Client: This site on ribonuclease H puts nonpolar helix surface beside both acidic and basic side chains. How does a minibinder cover the greasy part while accommodating the charges?

The target is: MIHSADIYTDGSCNTQNSLGAWVAIILSGEEKTVLSGKVQDTTHNRMELYAVIAGISHAARAFRSLRIYSDSQYVTGLMERREKLTAAGFITSKGTEMRNADLVKEFYALSEHIELTFIKVKAHQKKGVDVNFNIEADKLVRKIMREGI

The starting binder is: QRRSSSSDDEADEAALERIMRAQANGNAEQQRGFLLFQTFLALLENGRPENFRAFRRRFRAAFRAYFRFLSPAERAVLLRLYRRRVARARRAQ

Here is the predicted structure of the unmutated complex.
Amino acid sequence: MIHSADIYTDGSCNTQNSLGAWVAIILSGEEKTVLSGKVQDTTHNRMELYAVIAGISHAARAFRSLRIYSDSQYVTGLMERREKLTAAGFITSKGTEMRNADLVKEFYALSEHIELTFIKVKAHQKKGVDVNFNIEADKLVRKIMREGI
Amino acid sequence: QRRSSSSDDEADEAALERIMRAQANGNAEQQRGFLLFQTFLALLENGRPENFRAFRRRFRAAFRAYFRFLSPAERAVLLRLYRRRVARARRAQ
């Protein structure tokens, strides 16, 4: 039996109308689950982080070891900043709550109890029948944002 | 020991999936509330017994933030999932 899952994420936001979209594609063995949504009044980084949390939270109900494929430096950088941000109480040097503190707290809580491995995402290199699910996630994000309504 | 709960778990899981889909296009408050609750369920499934007080606090916060967007039937699904996970976690202690 497969004890791990692969999660491919993408998120984006159109700055002209603040409409964002997020996608998480979860693969385990032969099973594929696609989670997606759209959010008004959001940001690019918030959608990237939302996608990761949504994917992890869904997959963690069945798997305890998850590989995350995200090209977001914002999200992948959060793992290295955990001790610093936690010690600061998620407060910036200006004395205000950091951006996305609510989601960052959830992300750290998940990472404390679930084995997460972030895999560097590179430009697509398709060979034969291989599929780059980050490209699929990107296409779906763009489709959701294009259709808007 | 389980008592035919496998079938009930499948029904509740399917209902949770429908709740998630319905809320994916909700306003930002609905989506945030749902994500917090989904995260809580994942943590409860994977958390350690020494975290029960923290998990109960998180459940109350998530449930309060999200409760008003749920029908009575949806609320019942989430409460059953919570109770089953708590019971399982306590037995594993």

Consultant: Mostly through its second helix, which lies against target Y50, I53, A54 and L110, with target R61, D102 and E106 nearby. All structures and binding effects here are computed, not measured.

Client: What consequence do the binder substitutions L43K, E45Q and R48H have for binding?

Consultant: Predicted binding becomes much weaker, so the start remains our baseline. Binder L43 rests on target A109, L110 and H113, while E45 and R48 only graze the target. The candidate has no reliable pose. Lysine plausibly suits that largely nonpolar patch poorly, but its effect isn't isolated.

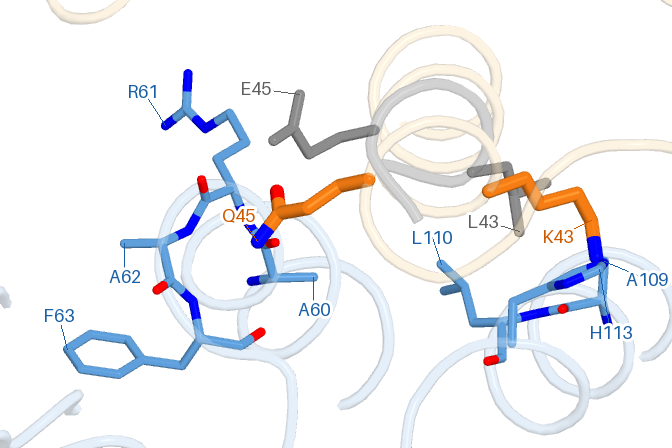
L43K and E45Q overlaid on the earlier pose near target R61, L110 and H113, with old side chains gray, new ones orange and target residues blue. Only one of the repeated predictions is pictured each time, with dashes for its possible hydrogen bonds; the discussion ignores those that don't recur across predictions.

Client: Is binding lost with M20Q, L36V and A42Q?

Consultant: Yes, predicted binding declines sharply. In the baseline, binder L36 meets target E106, binder A42 meets target S57, and M20 is peripheral. The candidate cannot be placed confidently. Glutamine may crowd the alanine's space, though any of the three could contribute.

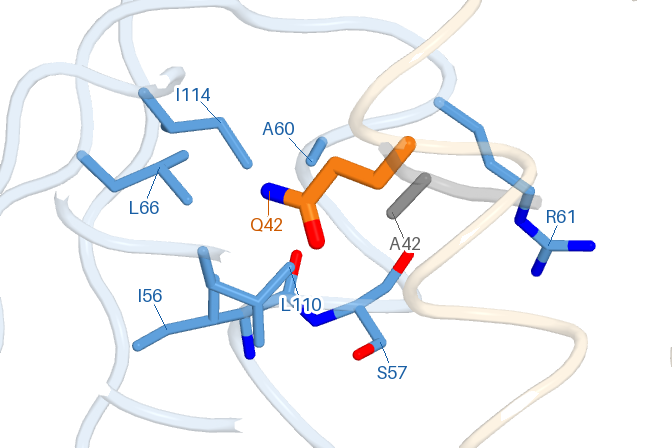
A42Q overlaid on the earlier pose near target S57, A60 and R61.

Client: What's the binding outcome of L35Q, L36F and Q38F?

Consultant: A large predicted reduction, with no dependable pose. Binder L35 normally nestles against target Y50, I53 and A54, where a polar amide seems a poor substitute. The new rings might also crowd target E106 and S57.

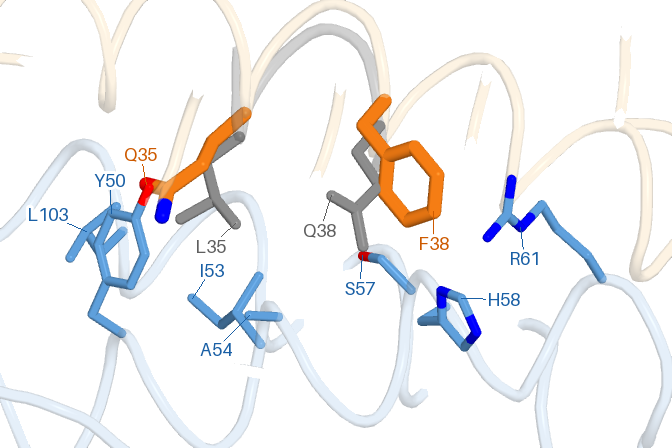
L35Q and Q38F overlaid on the earlier pose near target Y50, I53, A54 and S57.

Client: Would Q38M disrupt binding?

Consultant: No, it enhances predicted binding and becomes the baseline. The glutamine lay against target S57, whereas methionine only brushes S57 and R61, and binder Q31 loses contact with target V39. Shedding a partly buried amide may help, but the contacts don't explain the gain.

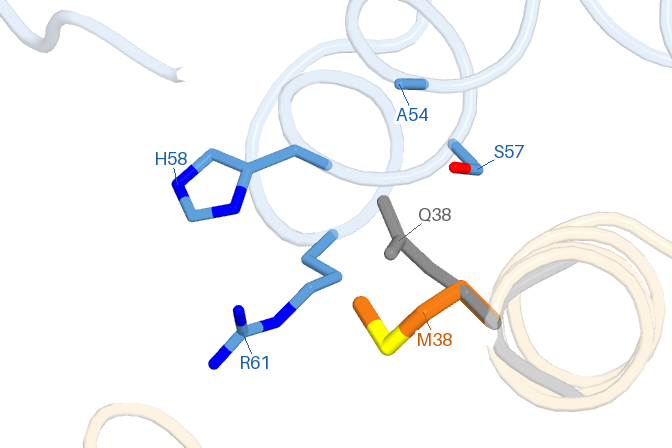
Q38M near target S57, H58 and R61.

Client: Compared with that baseline, does L35F improve binding?

Consultant: No, predicted binding declines steeply. Leucine's fit against target Y50, I53 and A54 gives way to no credible pose. Phenylalanine is also nonpolar, so size and shape appear to matter here.

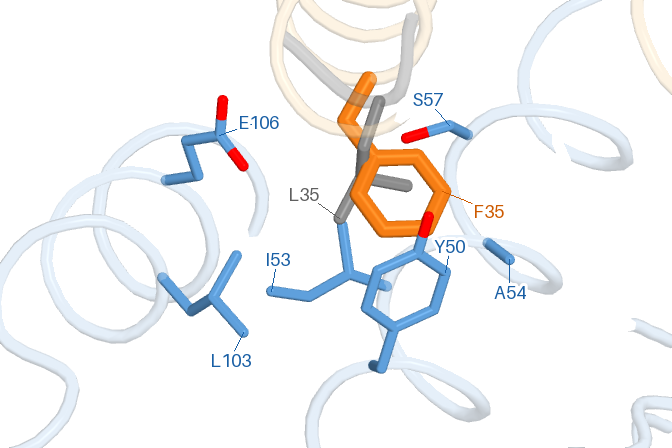
L35F near target Y50, I53 and A54.

Client: What does A28V do to binding?

Consultant: Predicted binding is essentially unchanged, so alanine stays. Either side chain just skims target V39 and Q40. Binder M20 gains contact with target H58, while binder A24 loses its backbone hydrogen bond to target K38.

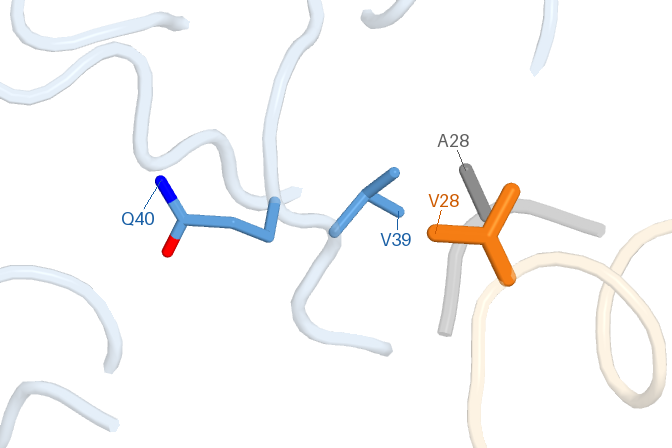
A28V near target V39 and Q40.

Client: Is binding lost with L41M?

Consultant: No, the prediction is a gain, and M41 is kept. Neither residue touches the target steadily. Binder R32 gains a salt bridge to target E106, while binder Q31 and L43 lose packing against target Y50 and H113, respectively. Any benefit is probably indirect.

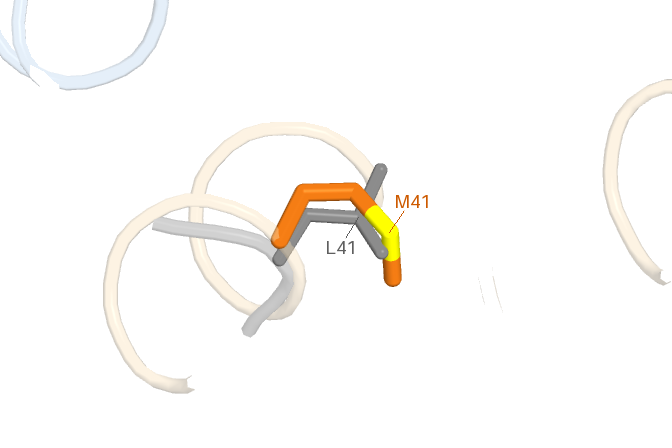
L41M, with no target residue close enough to draw.

Client: What's the outcome of G33P?

Consultant: A large reduction in predicted binding. The glycine has no lasting target contact, yet the candidate has no reliable pose. Proline lacks the backbone hydrogen a helix needs, so it probably distorts the main binding helix.

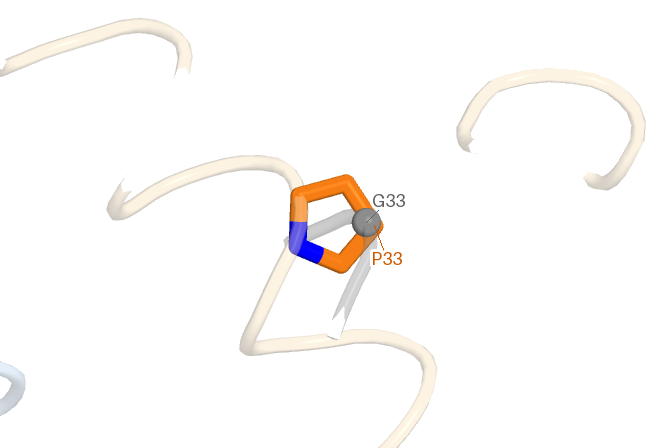
G33P, with no target residue near enough to show.

Client: Would L16Y, A24D and N46E disrupt binding?

Consultant: Yes, severely in the prediction, leaving no trustworthy pose. Binder N46 hydrogen-bonds with target A60 and R64 and leans on I114. Binder A24 pairs backbones with target K38, and binder L16 grazes target R61. The new carboxylates may upset those hydrogen bonds, but the effects can't be separated.

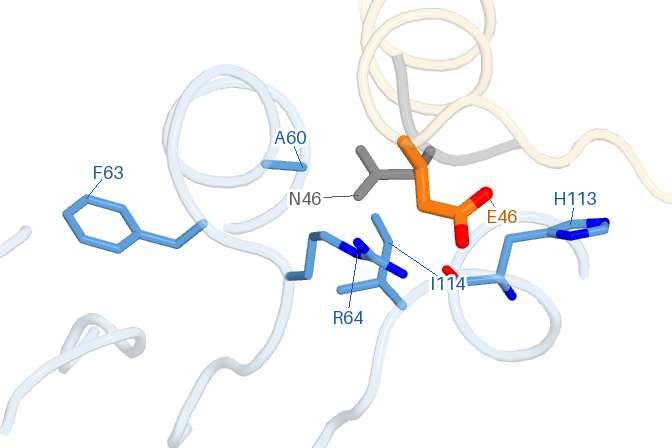
N46E near target A60, R64 and I114.

Client: Does E17D bind better than the baseline?

Consultant: No, predicted binding declines. This first-helix glutamate forms a salt bridge with target R61, whereas aspartate merely brushes target H58. Binder E45 also loses contact with R61. The charge is unchanged, so shorter reach may be responsible.

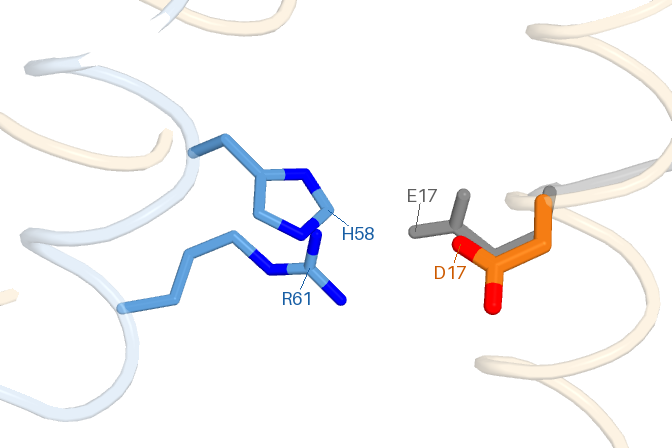
E17D near target H58 and R61.

Client: What consequence does G26Y have?

Consultant: Modelled binding becomes weaker. The loop glycine skims target K38, and tyrosine adds only glancing contact with target V39 and Q40. The first helix gains contacts with target H58 and R61, but binder R32 loses its bridge to target E106. Replacing a flexible glycine may shift how the binder sits.

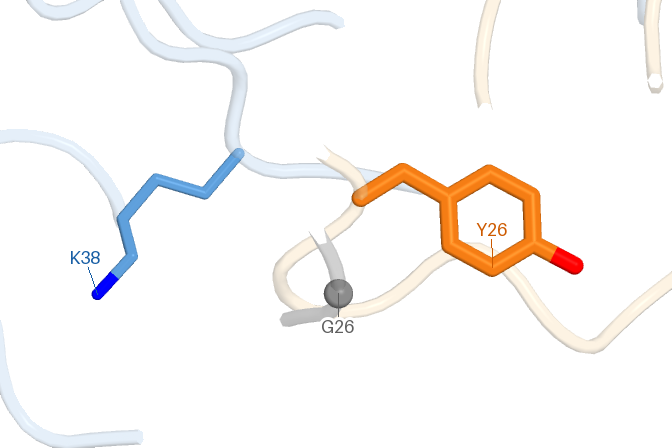
G26Y near target K38.

Client: Is binding lost with E13Q?

Consultant: Yes, predicted binding declines. The first-helix salt bridge to target R61 becomes a hydrogen bond, and binder E45 slips off R61, although binder T39 gains a hydrogen bond to target S57. Glutamine is about glutamate's size, which points to charge as the useful feature.

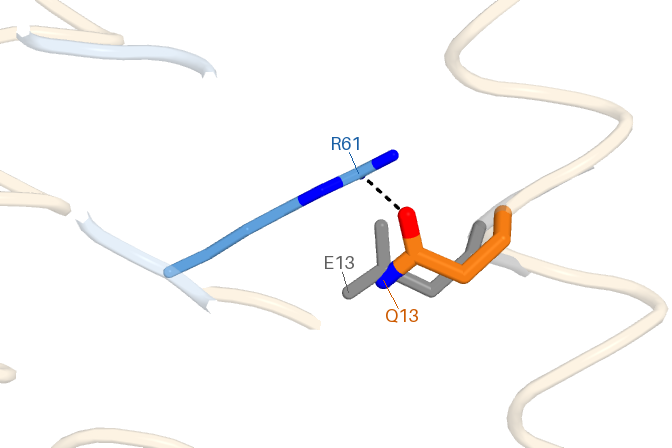
E13Q near target R61.

Client: What's the binding outcome of N27S, T39V and R91A?

Consultant: A predicted improvement, and all three enter the baseline. Binder positions 27 and 91 have no steady target contact before or after. At 39, valine gives up threonine's hydrogen bond to target E106 but still sits against E106 and L110. A methyl in place of a hydroxyl may suit that spot, though no candidate isolates it.

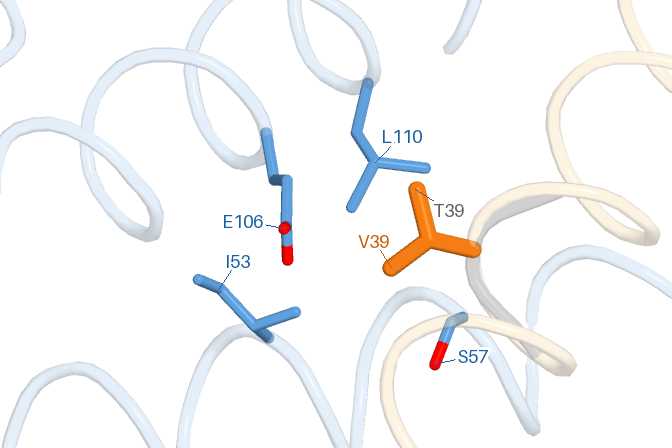
T39V near target I53, S57, E106 and L110.

Client: Would E17L, N25Q and F34K disrupt binding?

Consultant: No, predicted binding looks undisturbed, and the baseline stays. Binder E17 has no steady contact in this baseline, so its earlier bridge seems dispensable, and leucine there rests on target H58. Binder Q25 hydrogen-bonds to target K38, and binder K34 grazes target W22 and S36. These and other gains may be offset as binder Q31 loses its hydrogen bond to target K38 and binder R32 its bridge to target E106.

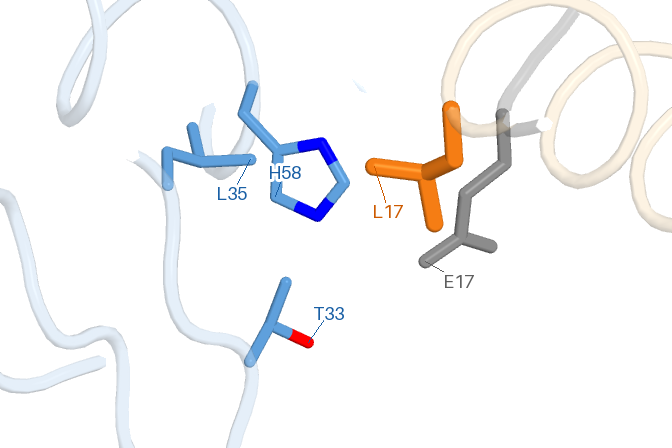
E17L near target T33, L35 and H58.

Client: Does the candidate with E13L, R21H and L43F improve on the baseline?

Consultant: No, predicted binding falls greatly. Leucine at 13 forfeits the bridge to target R61, and position 21 stays out of steady contact. Phenylalanine at 43 keeps target A109 and L110 and adds H113. Losing the charge fits the E13Q result, but the bulkier ring may cost something too.

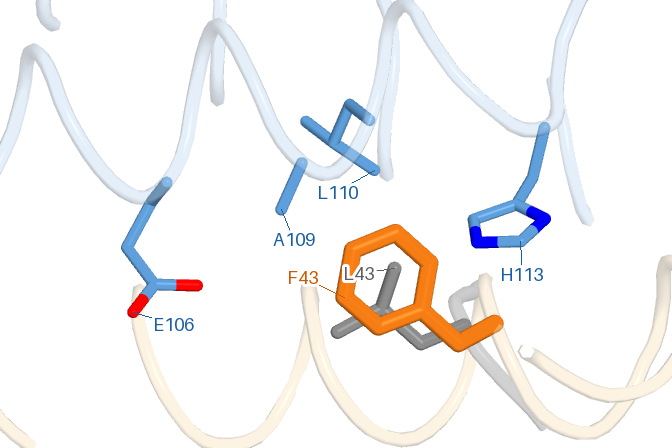
L43F near target A109, L110 and H113.

Client: What do Q31L, L35F and N46R do to binding?

Consultant: It is predicted to become much weaker, with no convincing pose. Binder Q31 hydrogen-bonds to the backbone of target K38, which a leucine side chain cannot do. Binder N46 bonds to target A60's backbone beside H113 and I114, where arginine may be too long. L35F was already very damaging alone, so the other two can't be judged.

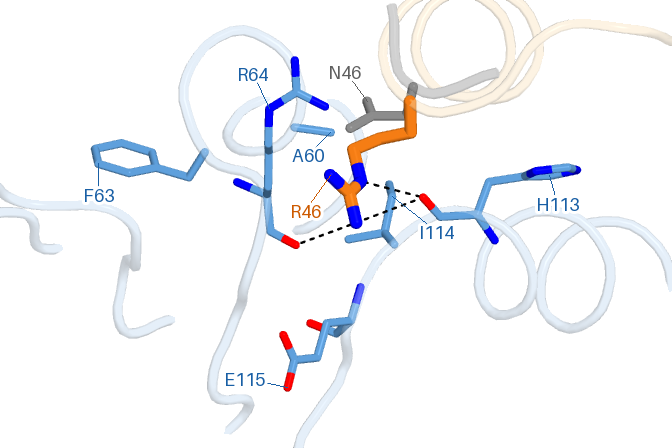
N46R near target A60, R64, H113 and I114.

Client: Is binding lost with R32S?

Consultant: Yes, predicted binding drops sharply. Binder R32 bridges target D102 and E106 and lies against L103, despite the like charge of target R46 nearby. Serine only hydrogen-bonds to R46, and binder Q31 loses its bond to target K38 while gaining some packing. Reaching the acidic pair apparently outweighs the repulsion.

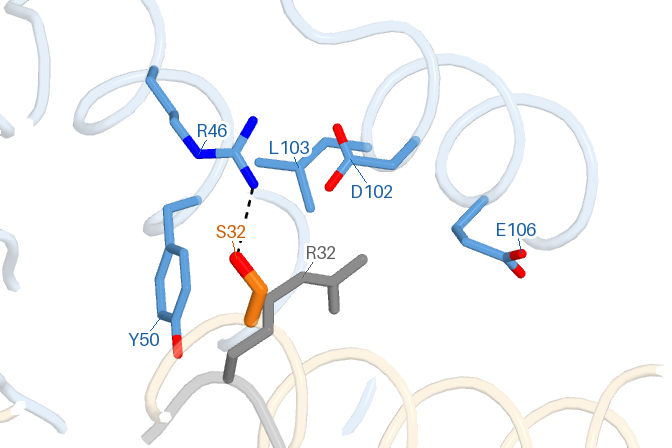
R32S near target R46, D102, L103 and E106.

Client: Which design comes out best overall?

Consultant: The one carrying N27S, Q38M, T39V, L41M and R91A. It is predicted to bind far better than the start, with a confidently modelled interface.

Its sequence is: QRRSSSSDDEADEAALERIMRAQANGSAEQQRGFLLFMVFMALLENGRPENFRAFRRRFRAAFRAYFRFLSPAERAVLLRLYRRRVARARAAQ

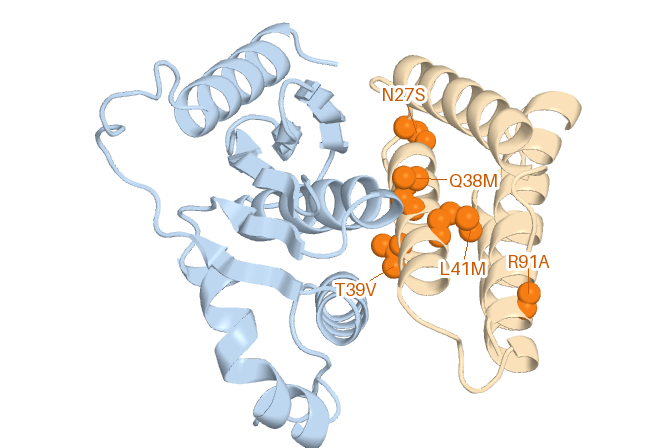
The final complex, with the target pale blue, the binder pale orange and side chains that differ from the start as orange spheres.

Client: So what does this target want from a binder?

Consultant: The predictions favor an unbroken helix with a modestly sized nonpolar face: binder L35 against target Y50, I53 and A54, binder V39 and L43 around target L110, and a small A42 against target S57. Methionine is favored over the starting residues at 38 and 41, for unclear reasons.

Around that face, they favor long, complementary charges, with binder R32 reaching target D102 and E106, and binder E13 reaching target R61. The amides of binder Q31 and N46 bond to the target's backbone, though neither is tested alone.

They disfavor proline within the binding helix, phenylalanine at 35, tyrosine at 26, aspartate at 17, and removing the charge at 13 or 32. Lysine at 43 and glutamine at 42 also look risky, but that evidence comes only from combined substitutions.